Substitutions in an antibody Fv directed at RNase P protein component 4

The binder covered a strongly basic surface of RNase P protein component 4, made of strands lined with arginine and lysine and loops containing cysteines. The structures and the direction of each binding change came from computation and were not checked by measurement.

Target sequence: MREAREAVRFLVQEVYKDPQSGLSELQARLARRMAQKFRLKMPYELRILFCKRCKAYSPPIFGKTIRIRKGRIIFTCLRCGKKYRLFYKDVNRSSADRPSSP

Starting design: VH: QVQLVQSGAEVKETGESLNISCKVSGNSFTDDILSWVRQMPGNGLEWMGRIILGYSATNYRPSFQGHVTISADKSTSTAYLQWRSLKASDTAMYYCAREMDHDDDDDDYSASLDIWGQGTMVTVSS VL: EIVMTQSPLTLPVTPGAPASISCRSSQSLVDDDGNNYLDWYLQKPGQSPQLLIYLASNRFSGVPDRFSGSGSGTDFTLKISRVEAEDVGVYYCMQSLEYPDFGQGTRLEIK

Backbone model:
């Protein structure tokens, strides 16, 4: 259990170092499978790496567009157009590839 | 305020190419999404595909993949529906429609088509 | 592909009477967020379609309150409390979980 949580955290950190690599997609999918298998709470940083609609690996910037509007962040999946809304107080400093908001 | 203005009716022969357009009049965003919907004579509505205007990112219904091309010119906020070689079965009314933008206080997102163009009638004779 | 089946296909209605249109999907339209991804559209004679109801029950801006949507999962209903002459046209349900699919349409007629 503790080892699985630490492995998921490590994999997610590696993904955000280079989200576009083929290795990073595999690491993100492994992290998700491990979190599901061991019934771990998925951190937002892992959930946003995927699209809920088309299930594609869709990391912020590279697989989703980002728009800041009226105190929220809007993501749009570049593969299927599914939009996601994230309010600032629900975001722990935004994704690794975006500047933090006040 | 926002309107979708489509190009005029087309009368073509089989084998000809065609490009019809849908221009967003008014304010638009780079993440605005336009869909193309076909209505064959005497028939219902059929969703063909969508495009994210500012990124030219497309998503097709599989049955239309490879048969039409959806593209955009972000400088003019215009989407296009293109055929390389028309068939008689392409005779239909073609609508463009915008996916609803939920940028107000509404927390529910949907891919609902809230603004529709006037339609472009395409007639293909053999 | 999600098959969308509407009933009835033709609906003659006396002016001022209520109307009810059914839409059934071949699979659940509920996503992980708990919303039902089902819309209702009206195409009046000679016009483009217009959105009436989104996410099964939300009335689009400017749509009269005599229109209401209900249902969940696979069974959905559009109700018109009192039909007016301007309500004539073809009503379509549409699912938007992935590739949108329309129902075959219900033509509402004044008898």

Numbering is sequential along each chain. Binder residues are marked VH or VL, and unmarked residues belong to the target. Initially, acidic residues in VH CDR1 and CDR3 paired with R67, R69, K70 and K83, while VH CDR2 lay against T65, L78 and C80. Each mutant was made from and compared with the working design, the best one so far.

The VH F29W/H102Y mutant had a looser predicted hold than the starting design. VH F29 had rested against R67 and R69, and VH H102 had made a backbone hydrogen bond to R85. The mutant could not be placed reliably on the target, so neither larger ring could be assessed.

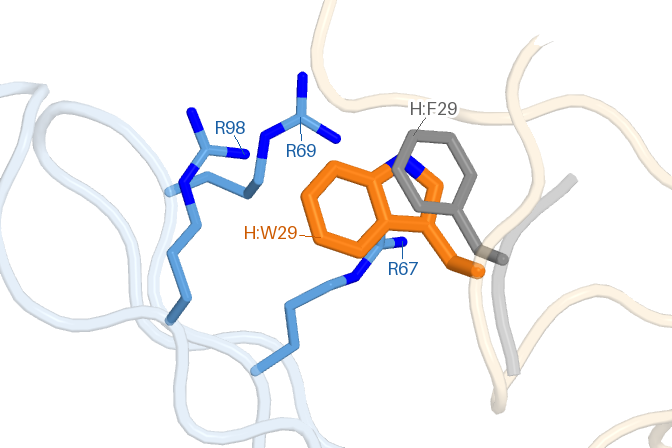
VH F29W near target R67 and R69, with the old side chain gray, the new one orange and target residues blue. These views use one predicted model apiece and draw its polar contacts as dashes; the discussion ignores those that don't recur across predictions.

VH I52W was predicted to be the weaker binder. The CDR2 isoleucine had packed against L78, and the mutant had no dependable binding orientation. Tryptophan may have been too bulky beside this loop.

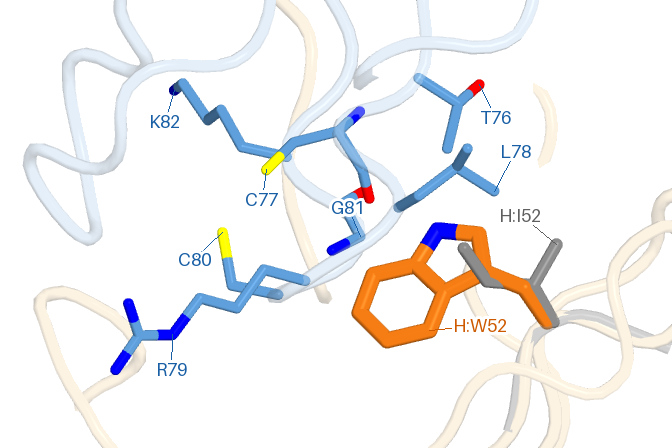
VH I52W laid onto the earlier pose, near target L78, C80 and G81.

For VH R50Q/H102Y, the prediction was a loss in affinity. VH R50 had hydrogen-bonded to the C80 backbone while lying near the like charge of R53. Glutamine removed that charge, but the modelled complex was too uncertain to show what either substitution did.

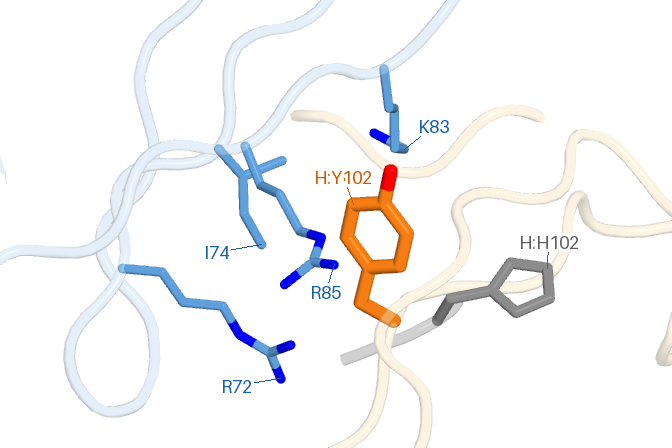
VH H102Y with target R72, I74, K83 and R85.

VH F29W with VL E98L was expected to come out ahead, and became the working design. VH W29 lay against R67, where a broad ring can cover the flat guanidinium group. VL E98 had only grazed R53, and its replacement made no lasting contact in this model. The contacts did not reveal which substitution helped.

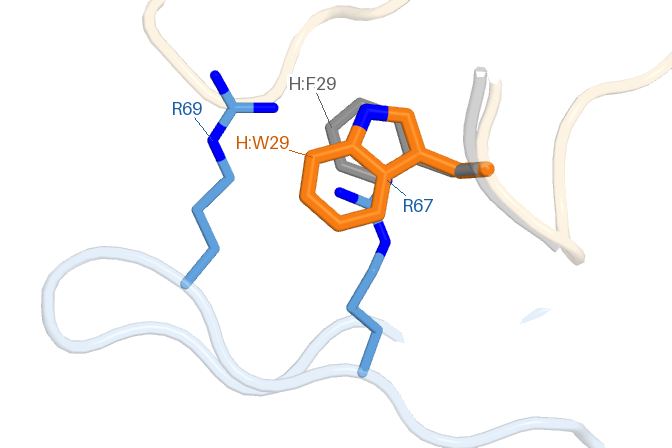
VH F29W with target R67 and R69.

VH H102Y with VL S96N gave a firmer predicted hold, and both were kept. The histidine had scarcely reached R85 in the working design, whereas tyrosine packed along K83, Y84 and R85. VL N96 made no stable contact, although VL D32 gained a salt bridge to K55. VH D101 lost its bridge to R69, VH Y109 left R85, and VL Y37 lost a hydrogen bond to K82. Tyrosine's wider coverage plausibly outweighed these losses, but its effect was not isolated.

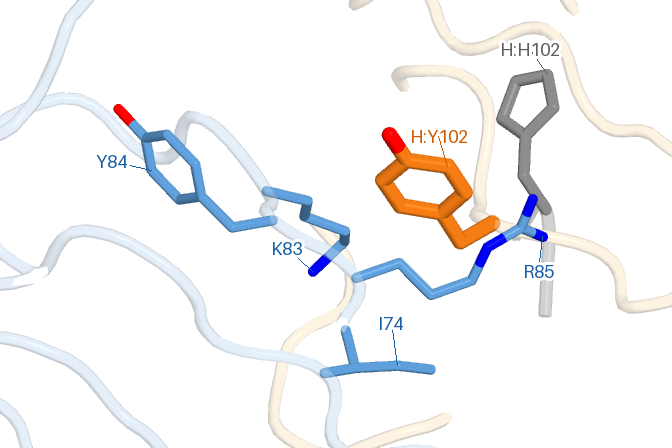
VH H102Y with target I74, K83, Y84 and R85.

VH W29L/D101E/D107E with VL L98V was modelled as the weaker binder. VH L29 hardly reached R67, where tryptophan had covered R67 and R69, and VH E107 lost the aspartate's salt bridge to R85. VH E101 added R69 to the existing bridge with R67, apparently without compensating. VL V98 lay against R53 and C54, as the leucine did in the updated model.

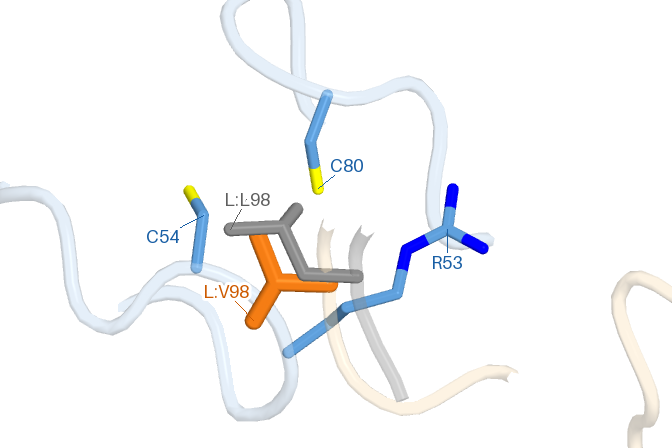
VL L98V with target R53, C54 and C80.

A loss in affinity was predicted for VH Y102S/D103I. Serine gave up the packing along K83 to R85, and VH D107 lost its bridge to R85. Neither residue at VH 103 made a persistent contact, making removal of the ring the likelier cause.

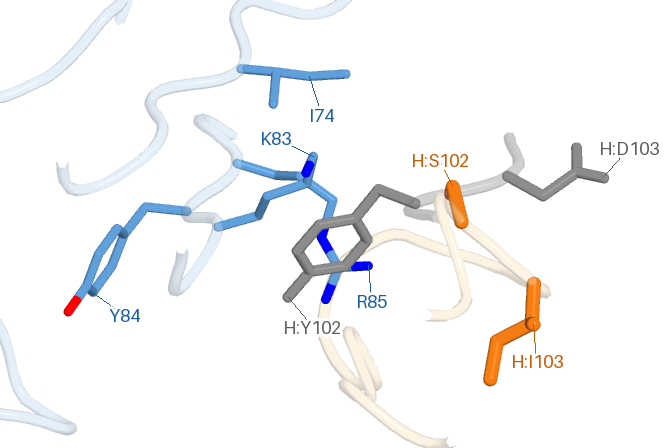
VH Y102S/D103I with target I74, K83, Y84 and R85.

VH I33V was expected to finish ahead of the working design and was carried forward. Both CDR1 side chains packed on G81, so the contacts did not explain the gain. Valine, one carbon smaller, may have fitted better against the exposed glycine backbone.

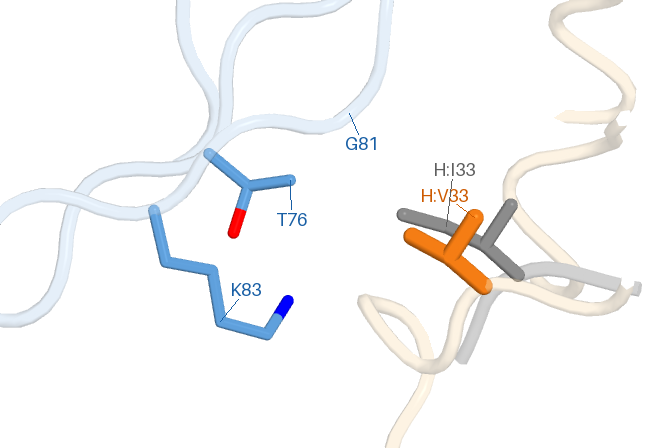
VH I33V with target T76, G81 and K83.

VH D32Q/A57W had a much looser predicted hold, with no reliable placement. VH D32 had only brushed K83, while VH A57 had packed against L78. As with VH I52W, a tryptophan may have crowded that loop, although the lost negative charge could also have mattered.

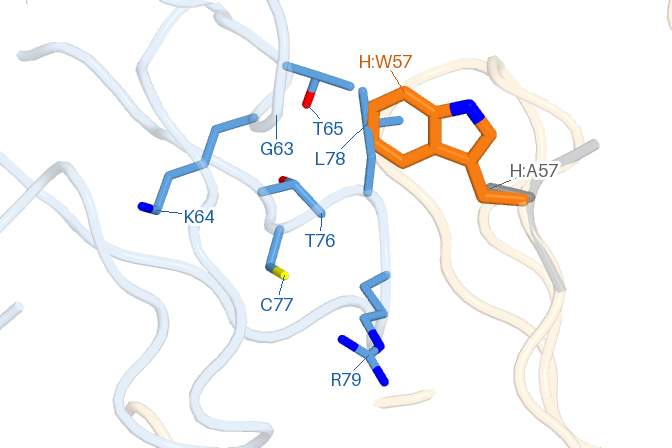
VH A57W laid onto the earlier pose, near target T65, L78 and R79.

VH Y102D with VL N96S was predicted to bind more weakly. The aspartate formed salt bridges to R72 and R85 in place of the packing along K83 to R85, and VH Y109 shifted its contacts. Either residue at VL 96 only grazed R53. Even amid basic residues, VH 102 seemed better served by a ring than by a charge.

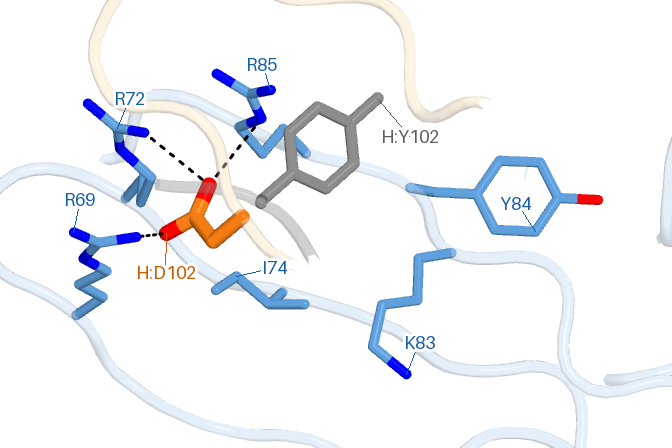
VH Y102D with target R72, K83, Y84 and R85.

For VH W29F/V33I/Y102H with VL L98E, the computed result was a large loss in affinity. These reversions replaced the residues packed on R67, R69, G81, K83 to R85, R53 and C54, and no trustworthy complex emerged. VL N96, the only remaining change from the start, appeared insufficient alone.

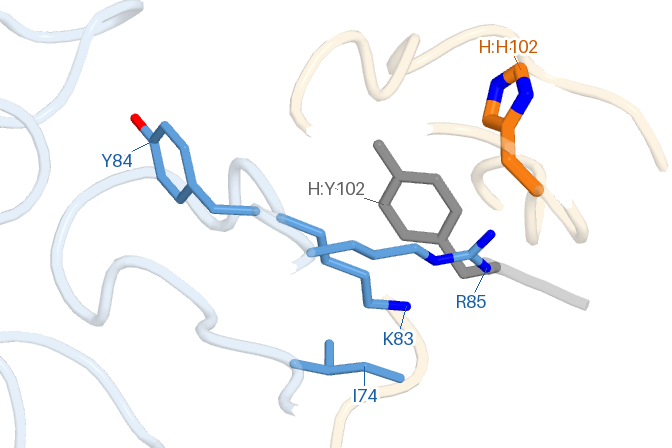
VH Y102H with target I74, K83, Y84 and R85.

VH D31S/N59L was expected to fall behind the working design. Serine kept the contact with T76 and the backbone hydrogen bond to K83, but lost the salt bridges to R67 and K83. VH L59 packed on C80 as asparagine had, so the missing charge was the more probable cause.

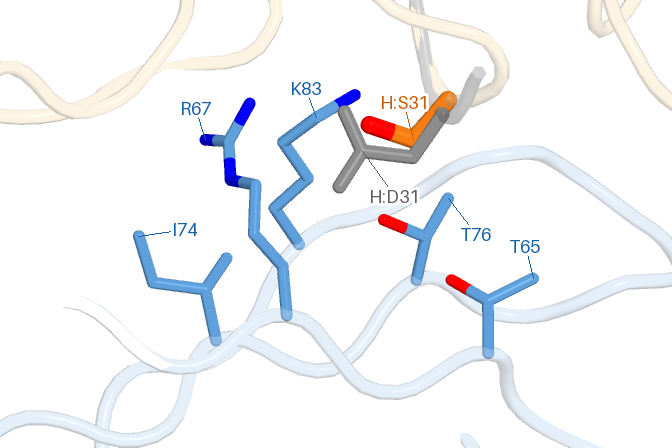
VH D31S with target R67, T76 and K83.

VH W29R/Y55R with VL D31L/L98K had a far looser predicted hold and could not be positioned with confidence. The substitutions removed an acid near K52 and K55 and put positive charges where side chains had packed on R67 and R69, T65 and L78, and R53 and C54. Repulsion from the basic surface and lost packing were both plausible causes.

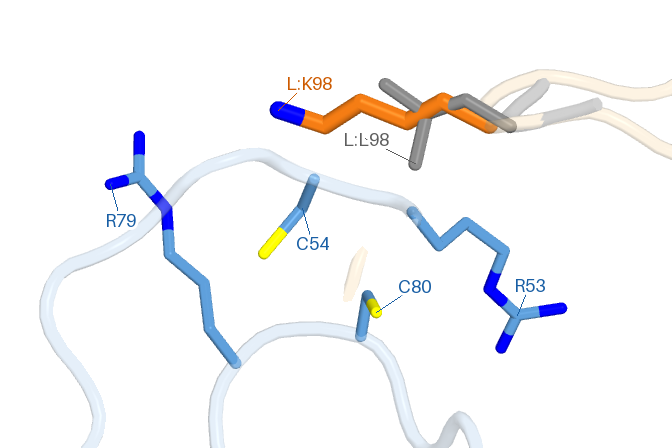
VL L98K laid onto the earlier pose, near target R53, C54, R79 and C80.

VH D103Q with VL L97Y was modelled as the weaker binder. VH D103 had made a backbone hydrogen bond to R72, whereas glutamine merely grazed R85. VL Y97 hydrogen-bonded to the K52 backbone, where leucine had only brushed R53, and VL D33 gained a bridge to K52. These additions apparently did not offset the change in VH CDR3.

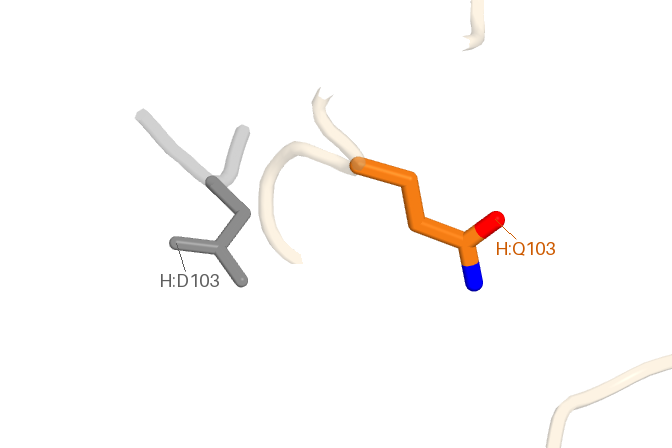
VH D103Q, with the old binder laid onto the new pose and no target residue close enough to draw.

A gain in affinity was predicted for VH R50Q/N59L/D106N with VL Y37Q, and all four were kept. VH Q50 hydrogen-bonded to the C80 backbone without placing a positive charge beside R53, and VH L59 still packed on C80. VH N106 lost a backbone hydrogen bond to R85, and VL Q37 gave up a marginal contact with K82. Elsewhere, VH D101, D104 and D107 gained packing on K83, K70 and R85, while VH E99 lost a bridge to R53. Relief of repulsion may have helped, but no substitution could be credited alone, and VH R50Q had been part of an earlier predicted loss.

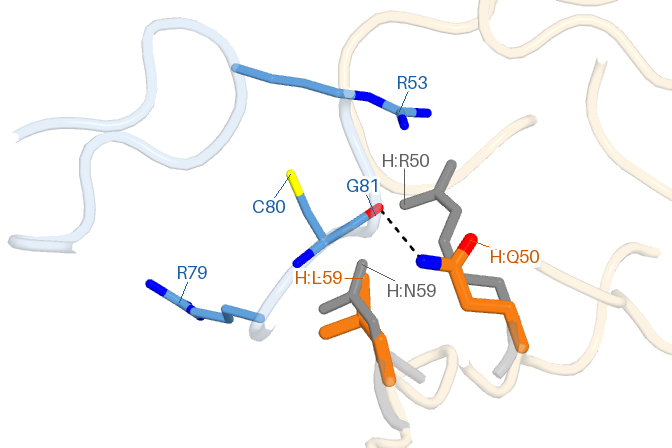
VH R50Q/N59L with target R53, R79, C80 and G81.

VL L98W was expected to come out behind the working design. Leucine had packed on C54 and made a backbone hydrogen bond to R53. Tryptophan touched R53, C54 and C80, but backbone hydrogen bonds from VL 97 and 98 to R53 disappeared, as did the bridge from VH D31 to K83. The larger ring may have displaced VL CDR3.

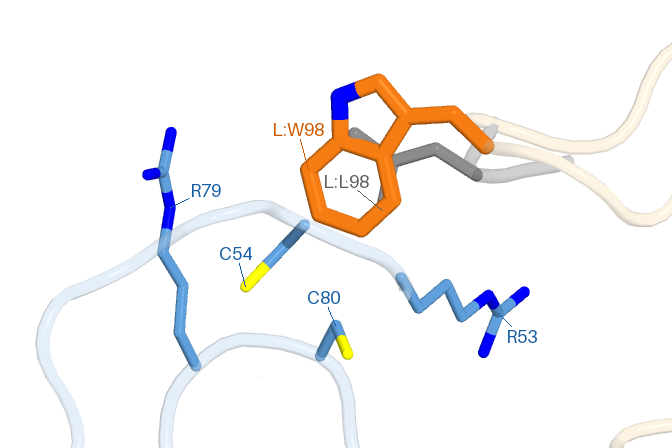
VL L98W with target R53, C54, R79 and C80.

VH D104Y with VL D33Y had a much looser predicted hold and no credible binding orientation. VH D104 had formed salt bridges to R69 and K70 and a backbone hydrogen bond to R72, and VL D33 had paired with K52. Neutral tyrosines could not form those bridges, which probably contributed to the loss.

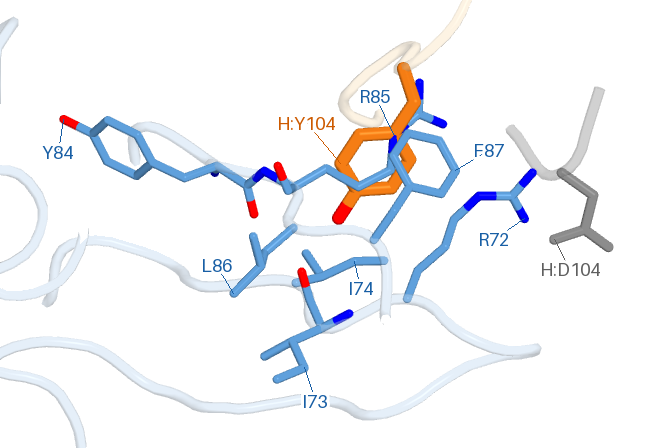
VH D104Y laid onto the earlier pose, near target R72, I74, R85 and F87.

The best design overall carried VH F29W/I33V/R50Q/N59L/H102Y/D106N and VL Y37Q/S96N/E98L. It had a confidently modelled interface and was predicted to bind far better than the starting design.

Final design: VH: QVQLVQSGAEVKETGESLNISCKVSGNSWTDDVLSWVRQMPGNGLEWMGQIILGYSATLYRPSFQGHVTISADKSTSTAYLQWRSLKASDTAMYYCAREMDYDDDNDDYSASLDIWGQGTMVTVSS VL: EIVMTQSPLTLPVTPGAPASISCRSSQSLVDDDGNNQLDWYLQKPGQSPQLLIYLASNRFSGVPDRFSGSGSGTDFTLKISRVEAEDVGVYYCMQNLLYPDFGQGTRLEIK

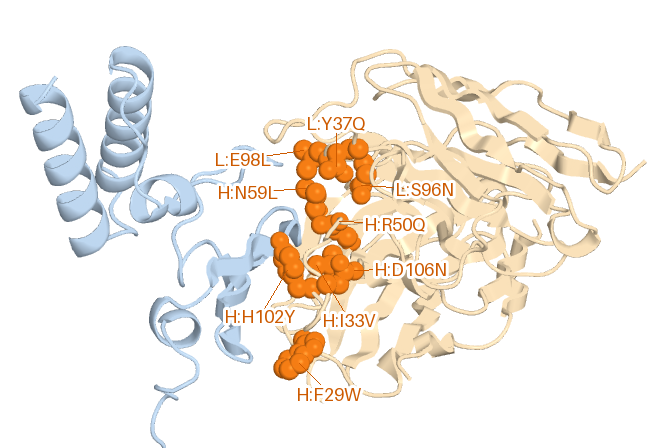
The final complex, with the target pale blue, the binder pale orange and side chains that differ from the start as orange spheres.

The predictions favored acidic residues facing the target's basic side chains: VH D31 at R67 and K83, VH D101 at R67, VH D104 at R69 and K70, VH D107 at R85, and VL D32 and D33 at K55 and K52. Alongside these, they favored large aromatic rings, with VH W29 over R67 and R69 and VH Y102 along I74 and K83 to R85. The cysteine-containing loops were best matched by small or medium uncharged side chains: VH V33 on G81, VH I52 and A57 on L78, VH Q50 and L59 at C80, and VL L98 on C54. VH Y55 covered T65 and L78 throughout the retained designs.

The predictions disfavored tryptophan at VH 52, VH 57 or VL 98, added positive charge, removal of salt-bridging aspartates, and smaller residues at VH 29 or 102. Only VH I33V, VH I52W and VL L98W were examined singly, so the other preferences were inferred from combinations.